# An antibody against a Rhizobium DUF982 protein

The target is a DUF982 domain-containing protein from Rhizobium: MIIAVPSVVGSEDGSSVSGWLIVLVKRKQSVYTVTSAKDAVDLLFSDWPAHDGTPFIEAMEACEGVGKGTVTNEEAQFAFLAAAMDANVPFEFL

The starting antibody Fv, with each chain numbered sequentially: VH: QVQLQESGPGLVKPSETLSLTCTVSGSSIDWDFWHWVRQPPGKGLEGLGVINLSGKAMYNSALMSRVTISKDNSKSQVSLKMSSLTAADTAVYYCARGNSRGIMDVWGQGTTVTVSS VL: DIQMTQSPSSLSASLGDRVTISCSASQGISSYLNWYQQKPDGTVKLLIYYASRLQSGVPSRFSGSGSGTDYTLTISSLQPEDIATYYCQQGYSYPLTFGGGTKLEIK

Computed backbone of the complex, before any changes:
């Protein structure tokens, strides 16, 4: 008997990012829907409280690593959310 | 092997807009940060700006009103536009591949731009 | 903006000498400091990143050190091909900025 276990792989139709859960991030009066490591880099780069500090830098590096195949989406999201927690940037999963 | 080649006019007139293109071969450009750096004659390197993974850019504070960086992922091209040129904009212009920390590990050969009447 | 100050602005040394070049930041940059070499023909290459990490293909006579605001590039035994201008650059805070450069000549 084979037990089907959900796997963390790319979407069967290619439209979703495997291992990245959609997260809503609140920045002042705006809410950003972060669907990928690219979305995370964009938010960190353009609308973040401070562009320094270890959690911020680690998040940027981890998300860049997804494109190079050196970091998984799950690892990159963990680093991104750690940066949000450090910066007191609220978020919630969708 | 990743190679970068800047191209554009060598001579432009004051008040005109400079338009430079960096053509990237041997790699897509989707997942890197792309920098423009210039060097006036006899002077040091000066960063002009950087464009991120999603096509958003940050610029040198002194030049941000005149500089626009863009990219076209399908053509593997990164572009620089600089308006309101003066003689002070005469320089060698480089493009470079980097990461978010400005570790620029591949550079183009540079292209010389002279701003003169 | 973080200002990067290099010293000396130029330097002459003999073949085989140990050469050091200093770079100082206007605020702490947590070792996010890169070094570049620009040859006389204008070509630029990365030497050192994260203050002390040697880029692939760079000779082991090059090394970097430092922390906080103060960083150093060292060439342990100067070779003829090391005639170049050397630049530090901080990678800590945007906009990313370069030092003024150090021109190295051989006596």
């Amino acid at each position: 008997m084979i037990i089907a276990v959900p796997s963390v792989v790319g979407s069967e139709d290619g439209s979703s990012v495997s291992g990245w859960l959609i997260v809503l991030v609140k920045r002042k009066q705006s809410v950003y829907t972060v669907t990928s490591a690219k979305d995370a880099v964009d938010l960190l780069f353009s609308d973040w409280p401070a562009h320094d500090g270890t959690p911020f830098i680690e998040a940027m590096e981890a998300c860049e690593g997804v494109g190079k195949g050196t970091v998984t989406n799950e690892e990159a999201q963990f680093a991104f959310l750690a940066a949000a927690m450090d910066a007191n940037v609220p978020f919630e999963f969708l | 092997q990743v190679q970068l080649q800047e191209s554009g006019p060598g001579l432009v007139k004051p008040s005109e807009t400079l338009s430079l293109t960096c053509t990237v071969s041997g790699s897509s450009i989707d997942w890197d940060f792309w920098h423009w750096v210039r060097q006036p004659p006899g002077k040091g390197l000066e960063g002009l700006g950087v464009i991120n993974l999603s096509g958003k850019a940050m610029y040198n504070s002194a030049l941000m009103s005149r500089v626009t960086i863009s990219k076209d992922n399908s053509k593997s091209q990164v572009s620089l536009k600089m308006s309101s040129l003066t003689a002070a904009d005469t320089a060698v212009y480089y493009c470079a591949r980097g990461n978010s920390r400005g570790i620029m590990d591949v550079w183009g050969q540079g292209t010389t731009v002279t701003v003169s009447s | 903006d973080i200002q990067m100050t290099q010293s000396p602005s130029s330097l002459s040394a003999s073949l085989g000498d140990r050469v050091t070049i200093s770079c100082s930041a206007s605020q702490g940059i947590s070792s996010y400091l890169n070094w570049y070499q620009q040859k006389p023909d204008g070509t630029v290459k990365l030497l050192i990143y994260y203050a002390s990490r040697l880029q692939s293909g760079v000779p082991s006579r090059f090394s970097g050190s430092g922390s906080g605001t103060d960083y150093t590039l060292t060439i342990s035994s100067l070779q003829p091909e090391d005639i170049a201008t050397y630049y530090c650059q901080q990678g800590y805070s945007y906009p990313l900025t370069f030092g003024g450069g150090t021109k190295l000549e051989i006596k």

Every structure and binding outcome here comes from computational prediction, not measurement.

## The heavy-chain loops and CDR-L1

Does changing H:leucine 53 to tyrosine and H:asparagine 99 to arginine improve predicted binding? No, it makes it far worse. In the starting antibody (H: marks the heavy chain, L: the light), H:Leu53 in CDR-H2 rests against target Lys38 and Val41, while H:Asn99 in CDR-H3 grazes target Glu64. The new design has no reliable pose, so neither replacement can be singled out.

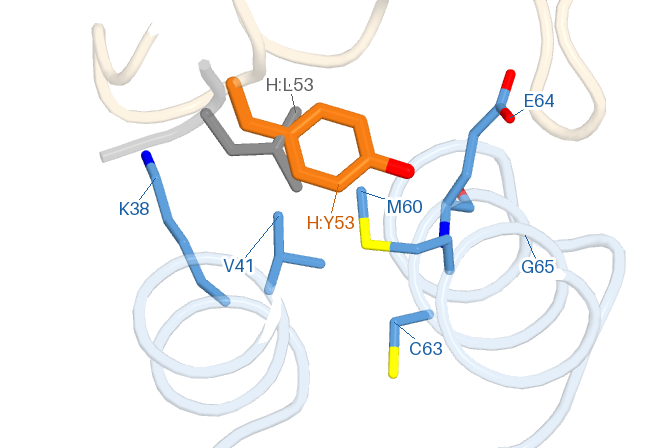
H:leucine 53 to tyrosine near target Lys38, Val41 and Glu64, with the old side chain gray, the new one orange and target residues blue. Only one of the repeated predictions is pictured each time, with dashes for its possible hydrogen bonds; some don't hold up in repeat predictions, and the text doesn't count them.

Does H:asparagine 99 to tyrosine make this a weaker binder in the prediction? Yes, much weaker. The slight contact with target Glu64 gives way to an uncertain pose. Both arginine and tyrosine are bigger than asparagine, which suggests this position has little spare room.

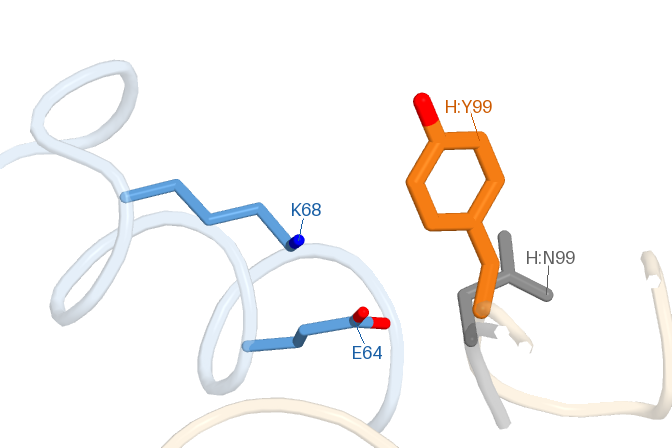
H:asparagine 99 to tyrosine, with target Glu64 and Lys68.

Would a design with H:valine 50 to leucine and L:tyrosine 32 to tryptophan bind less well than the running best? No, it is predicted to bind about as well. H:Leu50 reaches target Phe45, where valine made no steady contact. In CDR-L1, L:Trp32 keeps tyrosine's contact with target Ile57 and adds a hydrogen bond to the backbone of target His51. The extra contacts bring no clear gain, and the starting antibody remains the running best.

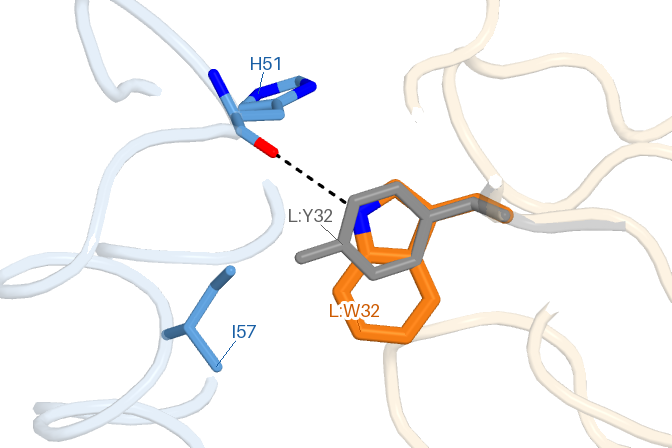
L:tyrosine 32 to tryptophan beside target His51 and Ile57, with the old binder laid onto the new pose.

Would I regret ordering H:aspartate 30 to tryptophan with L:tyrosine 32 to threonine? Probably, since predicted binding falls steeply. H:Asp30 in CDR-H1 only brushes target Lys38, but tryptophan removes a complementary charge there, and threonine offers target Ile57 less surface than tyrosine does. With no dependable pose, these remain possible explanations.

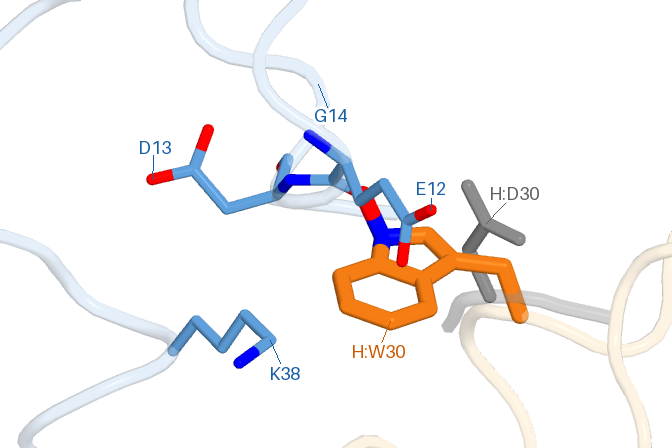
H:aspartate 30 to tryptophan, with target Glu12, Asp13 and Lys38.

Is H:tryptophan 31 to tyrosine, paired with H:methionine 58 to aspartate, beneficial, detrimental or neutral? Detrimental, by the prediction. H:Trp31 covers target Ala37, Lys38, Val66 and Gly67, and H:Met58 lies against target Phe45. The new complex cannot be placed with confidence, though a charged aspartate is plausibly a poor neighbor for that nonpolar ring.

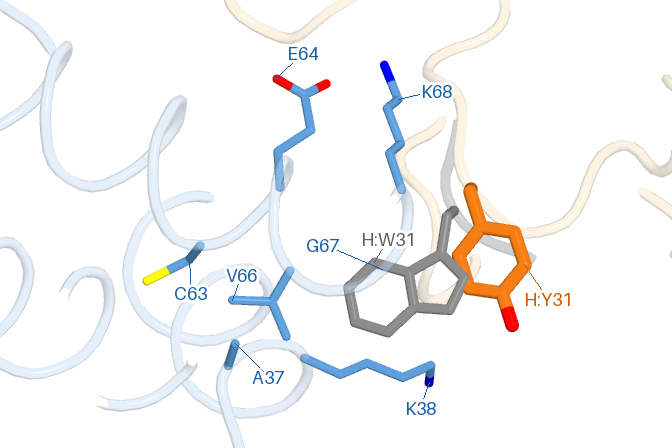
H:tryptophan 31 to tyrosine among target Ala37, Lys38, Val66 and Gly67.

## Around the target's Asp42 and Glu64

Is predicted binding worse or better with H:serine 54 to threonine? Better. The serine in CDR-H2 hydrogen-bonds to target Asp42, and threonine keeps that bond while also packing against the same residue. Its extra methyl group probably tightens the fit without sacrificing the hydroxyl. This design becomes the running best, carrying H:Thr54 forward.

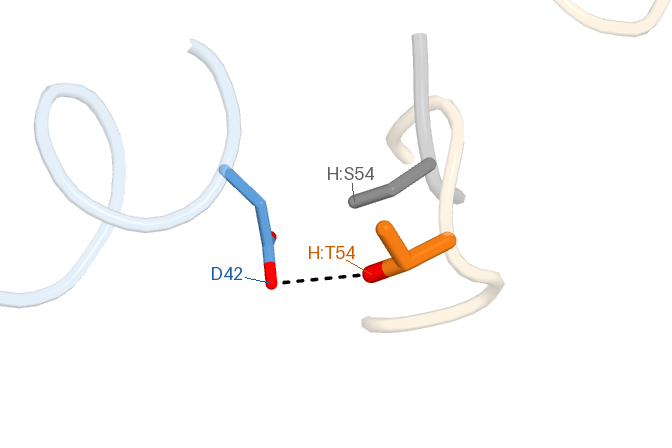
H:serine 54 to threonine beside target Asp42.

Does H:lysine 56 to tyrosine with L:tyrosine 92 to lysine improve binding? No, the predicted binding is worse. H:Tyr56 lies on target Phe45 and Ser46 but gives up lysine's salt bridge with target Asp42. In CDR-L3, L:Lys92 still touches target Asp52 but loses tyrosine's hydrogen bond to it. The pose also shifts, bringing H:Asp32 near the like-charged target Glu64. Any of these could contribute.

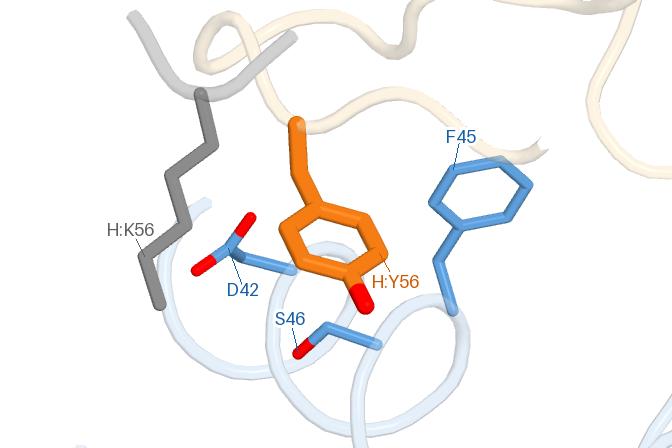
H:lysine 56 to tyrosine, with target Asp42, Phe45 and Ser46.

Do H:serine 100 to valine and H:arginine 101 to lysine make a weaker binder? Yes, the modelled binding is far weaker. H:Ser100 hydrogen-bonds to target Glu64, which valine's side chain cannot do, while H:Arg101 only skims target His51. The lost hydroxyl is a reasonable suspect, but the pose is unresolved and the two replacements come together.

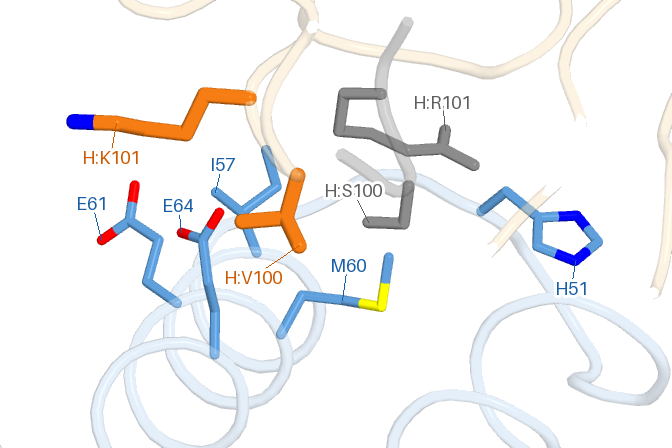
H:serine 100 to valine and H:arginine 101 to lysine, with target His51, Glu61 and Glu64.

Would H:threonine 54 to histidine bind less well than the running best? Yes, it is expected to bind far less well. Threonine's close, hydrogen-bonded fit with target Asp42 is gone, and no trustworthy pose emerges. Since serine and threonine both fit, this spot appears to suit a small hydroxyl side chain better than a ring.

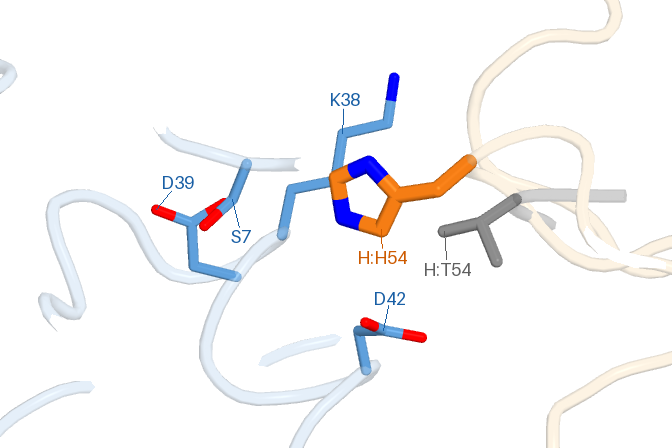
H:threonine 54 to histidine, with target Lys38, Asp39 and Asp42.

## CDR-H2 and the light-chain edge

Would I regret ordering H:leucine 53 to phenylalanine with L:tyrosine 32 to asparagine? No, predicted binding improves greatly. H:Phe53 keeps leucine's contacts with target Lys38 and Val41 and extends to Glu64, whereas L:Asn32 retains only a light touch on target Ile57. As the pose shifts, H:Trp31 trades target Ala37 and Val66 for Glu64 and Lys68, and H:Asp32 forms a salt bridge with Lys68.

The larger ring may favor this new seating, although neither replacement is tested alone. The earlier design with tyrosine at H:53 also altered H:99, so it does not show that rings are unwelcome here. Both replacements enter the running best.

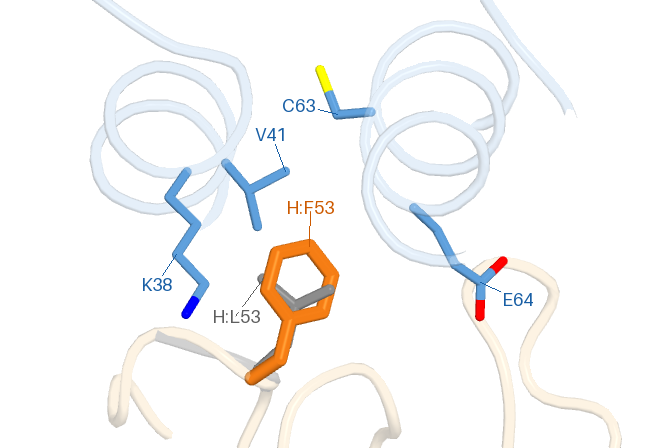
H:leucine 53 to phenylalanine by target Lys38, Val41 and Glu64, with the old binder laid onto the new pose.

Is H:lysine 56 to arginine, together with L:asparagine 32 to tyrosine, beneficial, detrimental or neutral? Beneficial, as computed. In the shifted pose, H:Lys56 touches target Asp42, Phe45 and Ser46 without a salt bridge. Arginine, with its longer reach, forms one with Asp42 and still lies on the other two. The restored L:Tyr32 packs against target Thr54 and Ile57, and L:Tyr92 gains a backbone hydrogen bond with target Gly53. Either replacement could be responsible, and both carry forward in the new running best.

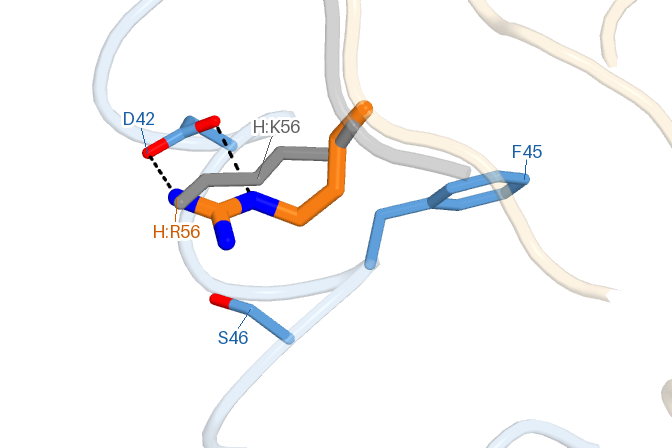
H:lysine 56 to arginine, with target Asp42, Phe45 and Ser46.

Is binding worse or better with H:tryptophan 31 to leucine and L:tyrosine 94 to arginine? Neither, as the prediction is about the same. H:Leu31 keeps target Gly67 and Lys68 but loses Lys38 and Glu64. L:Arg94 keeps its packing and backbone hydrogen bond with target His51 but loses Phe45, Phe56 and Met60. The contacts do not explain why so much lost packing costs so little. The running best stands.

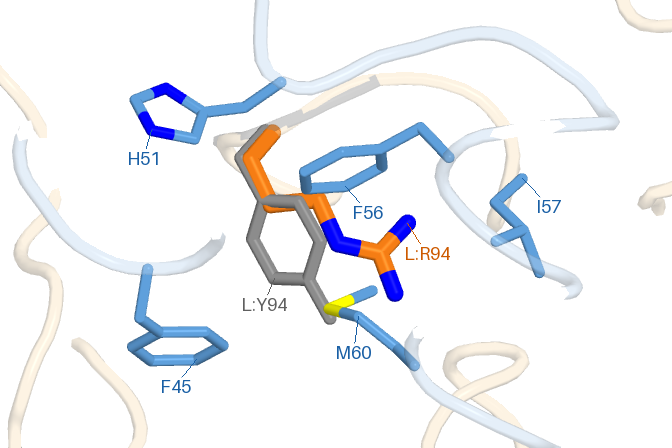
L:tyrosine 94 to arginine, with target Phe45, His51, Phe56 and Met60.

Does H:arginine 56 to lysine with L:tyrosine 32 to tryptophan improve binding? No, it is predicted to be much worse. H:Lys56 touches target Asp42 and Phe45 but lacks arginine's salt bridge. L:Trp32 keeps target Ile57 but loses Thr54, and L:Tyr92 no longer rests on target Asp52. Lysine and tryptophan were each tolerated earlier with other partners, so the size of this drop may depend on the combination.

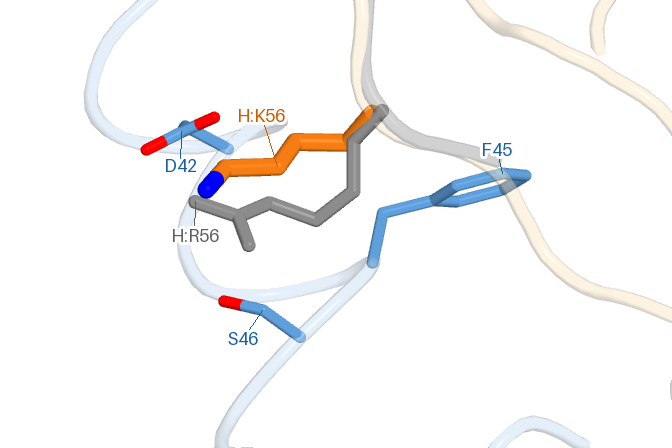
H:arginine 56 to lysine, with target Asp42, Phe45 and Ser46.

## The contacts around the target's Phe45 and Asp52

Do H:phenylalanine 33 to valine and L:tyrosine 32 to glycine weaken predicted binding? Yes, by a wide margin. H:Phe33 in CDR-H1 leans on target Phe45, and L:Tyr32 on target Thr54 and Ile57, while neither smaller residue holds a steady contact. H:Arg101 gains a salt bridge with target Glu58, but this apparently cannot offset the loss of two rings.

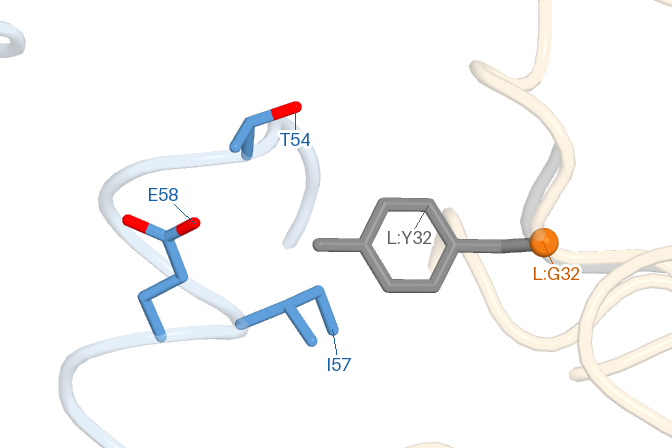
L:tyrosine 32 to glycine, with target Thr54, Ile57 and Glu58.

Would L:tyrosine 92 to arginine with L:serine 93 to tyrosine bind less well than the running best? Yes, far less well in the prediction. L:Tyr92 lies on target Asp52 and Gly53, with a backbone hydrogen bond to Gly53. Arginine swaps all this for a hydrogen bond to the Asp52 backbone, without a salt bridge. L:Tyr93 packs on Asp52, which serine only grazed, but L:Tyr32 loses target Thr54. Both designs with a positive charge at L:92 fall back, hinting that the ring fits better, though each carries a second replacement.

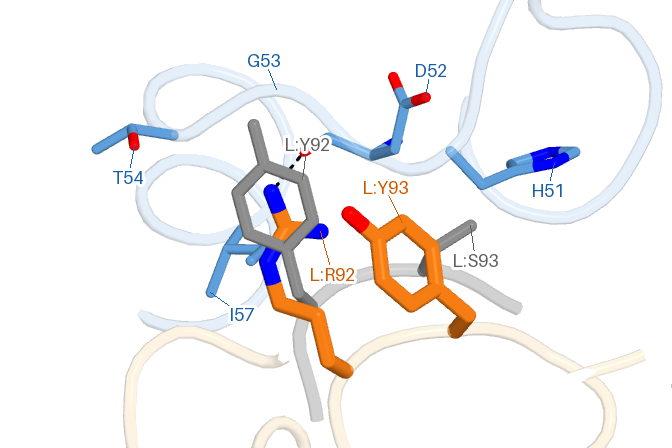
L:tyrosine 92 to arginine and L:serine 93 to tyrosine, with target His51, Asp52 and Gly53.

Would I regret ordering H:threonine 54 to lysine with H:methionine 58 to alanine? Probably, because computed binding drops sharply. H:Lys54 forms a salt bridge with target Asp39 but gives up the hydrogen bond to Asp42 and the packing on Lys38 and Val41. H:Ala58 keeps target Phe45 but loses His51. The pose shifts, and H:Ser100 loses its packing on target Glu61 and Glu64. This fits a preference for small side chains at H:54, though alanine may share the blame.

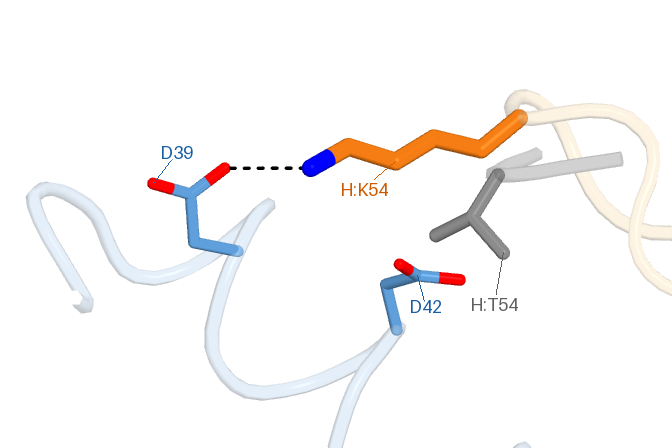
H:threonine 54 to lysine beside target Asp39 and Asp42, with the old binder laid onto the new pose.

## The whole interface

The best design overall combines H:leucine 53 to phenylalanine, H:serine 54 to threonine and H:lysine 56 to arginine, with L:32 back at its original tyrosine. It has a confidently modelled interface and is predicted to bind far better than the starting antibody.

Its sequence is: VH: QVQLQESGPGLVKPSETLSLTCTVSGSSIDWDFWHWVRQPPGKGLEGLGVINFTGRAMYNSALMSRVTISKDNSKSQVSLKMSSLTAADTAVYYCARGNSRGIMDVWGQGTTVTVSS VL: DIQMTQSPSSLSASLGDRVTISCSASQGISSYLNWYQQKPDGTVKLLIYYASRLQSGVPSRFSGSGSGTDYTLTISSLQPEDIATYYCQQGYSYPLTFGGGTKLEIK

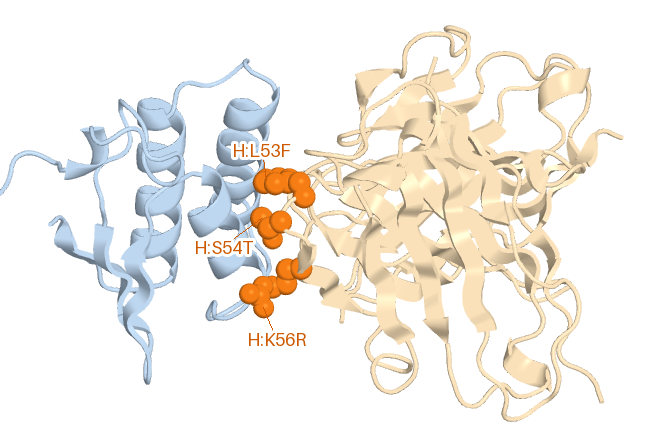
The final complex, with the target pale blue, the binder pale orange and the side chains that differ from the start as orange spheres.

The predictions favor a CDR-H2 fitted closely to the target's Lys38, Val41 and Asp42: a nonpolar ring at H:53, a small hydroxyl side chain at H:54 and an arginine at H:56 for the salt bridge. Only threonine's gain is shown in isolation. Target Phe45 sits among largely nonpolar partners, including H:Phe33 and H:Met58. Matching charges flank this core, with H:Asp30 at target Lys38, H:Asp32 at Lys68 and H:Arg101 at Glu61, while H:Ser100 hydrogen-bonds to Glu64.

On the light chain, the predictions favor tyrosines at L:32 and L:92, covering target Asp52 through Thr54 and Ile57. H:31 and L:94 appear more forgiving than their broad contacts suggest. They argue against bulk at H:54 or H:99 and, less firmly, against shrinking the partners of Phe45, removing the hydroxyl at H:100, or placing a positive charge at L:92 simply because an aspartate is nearby.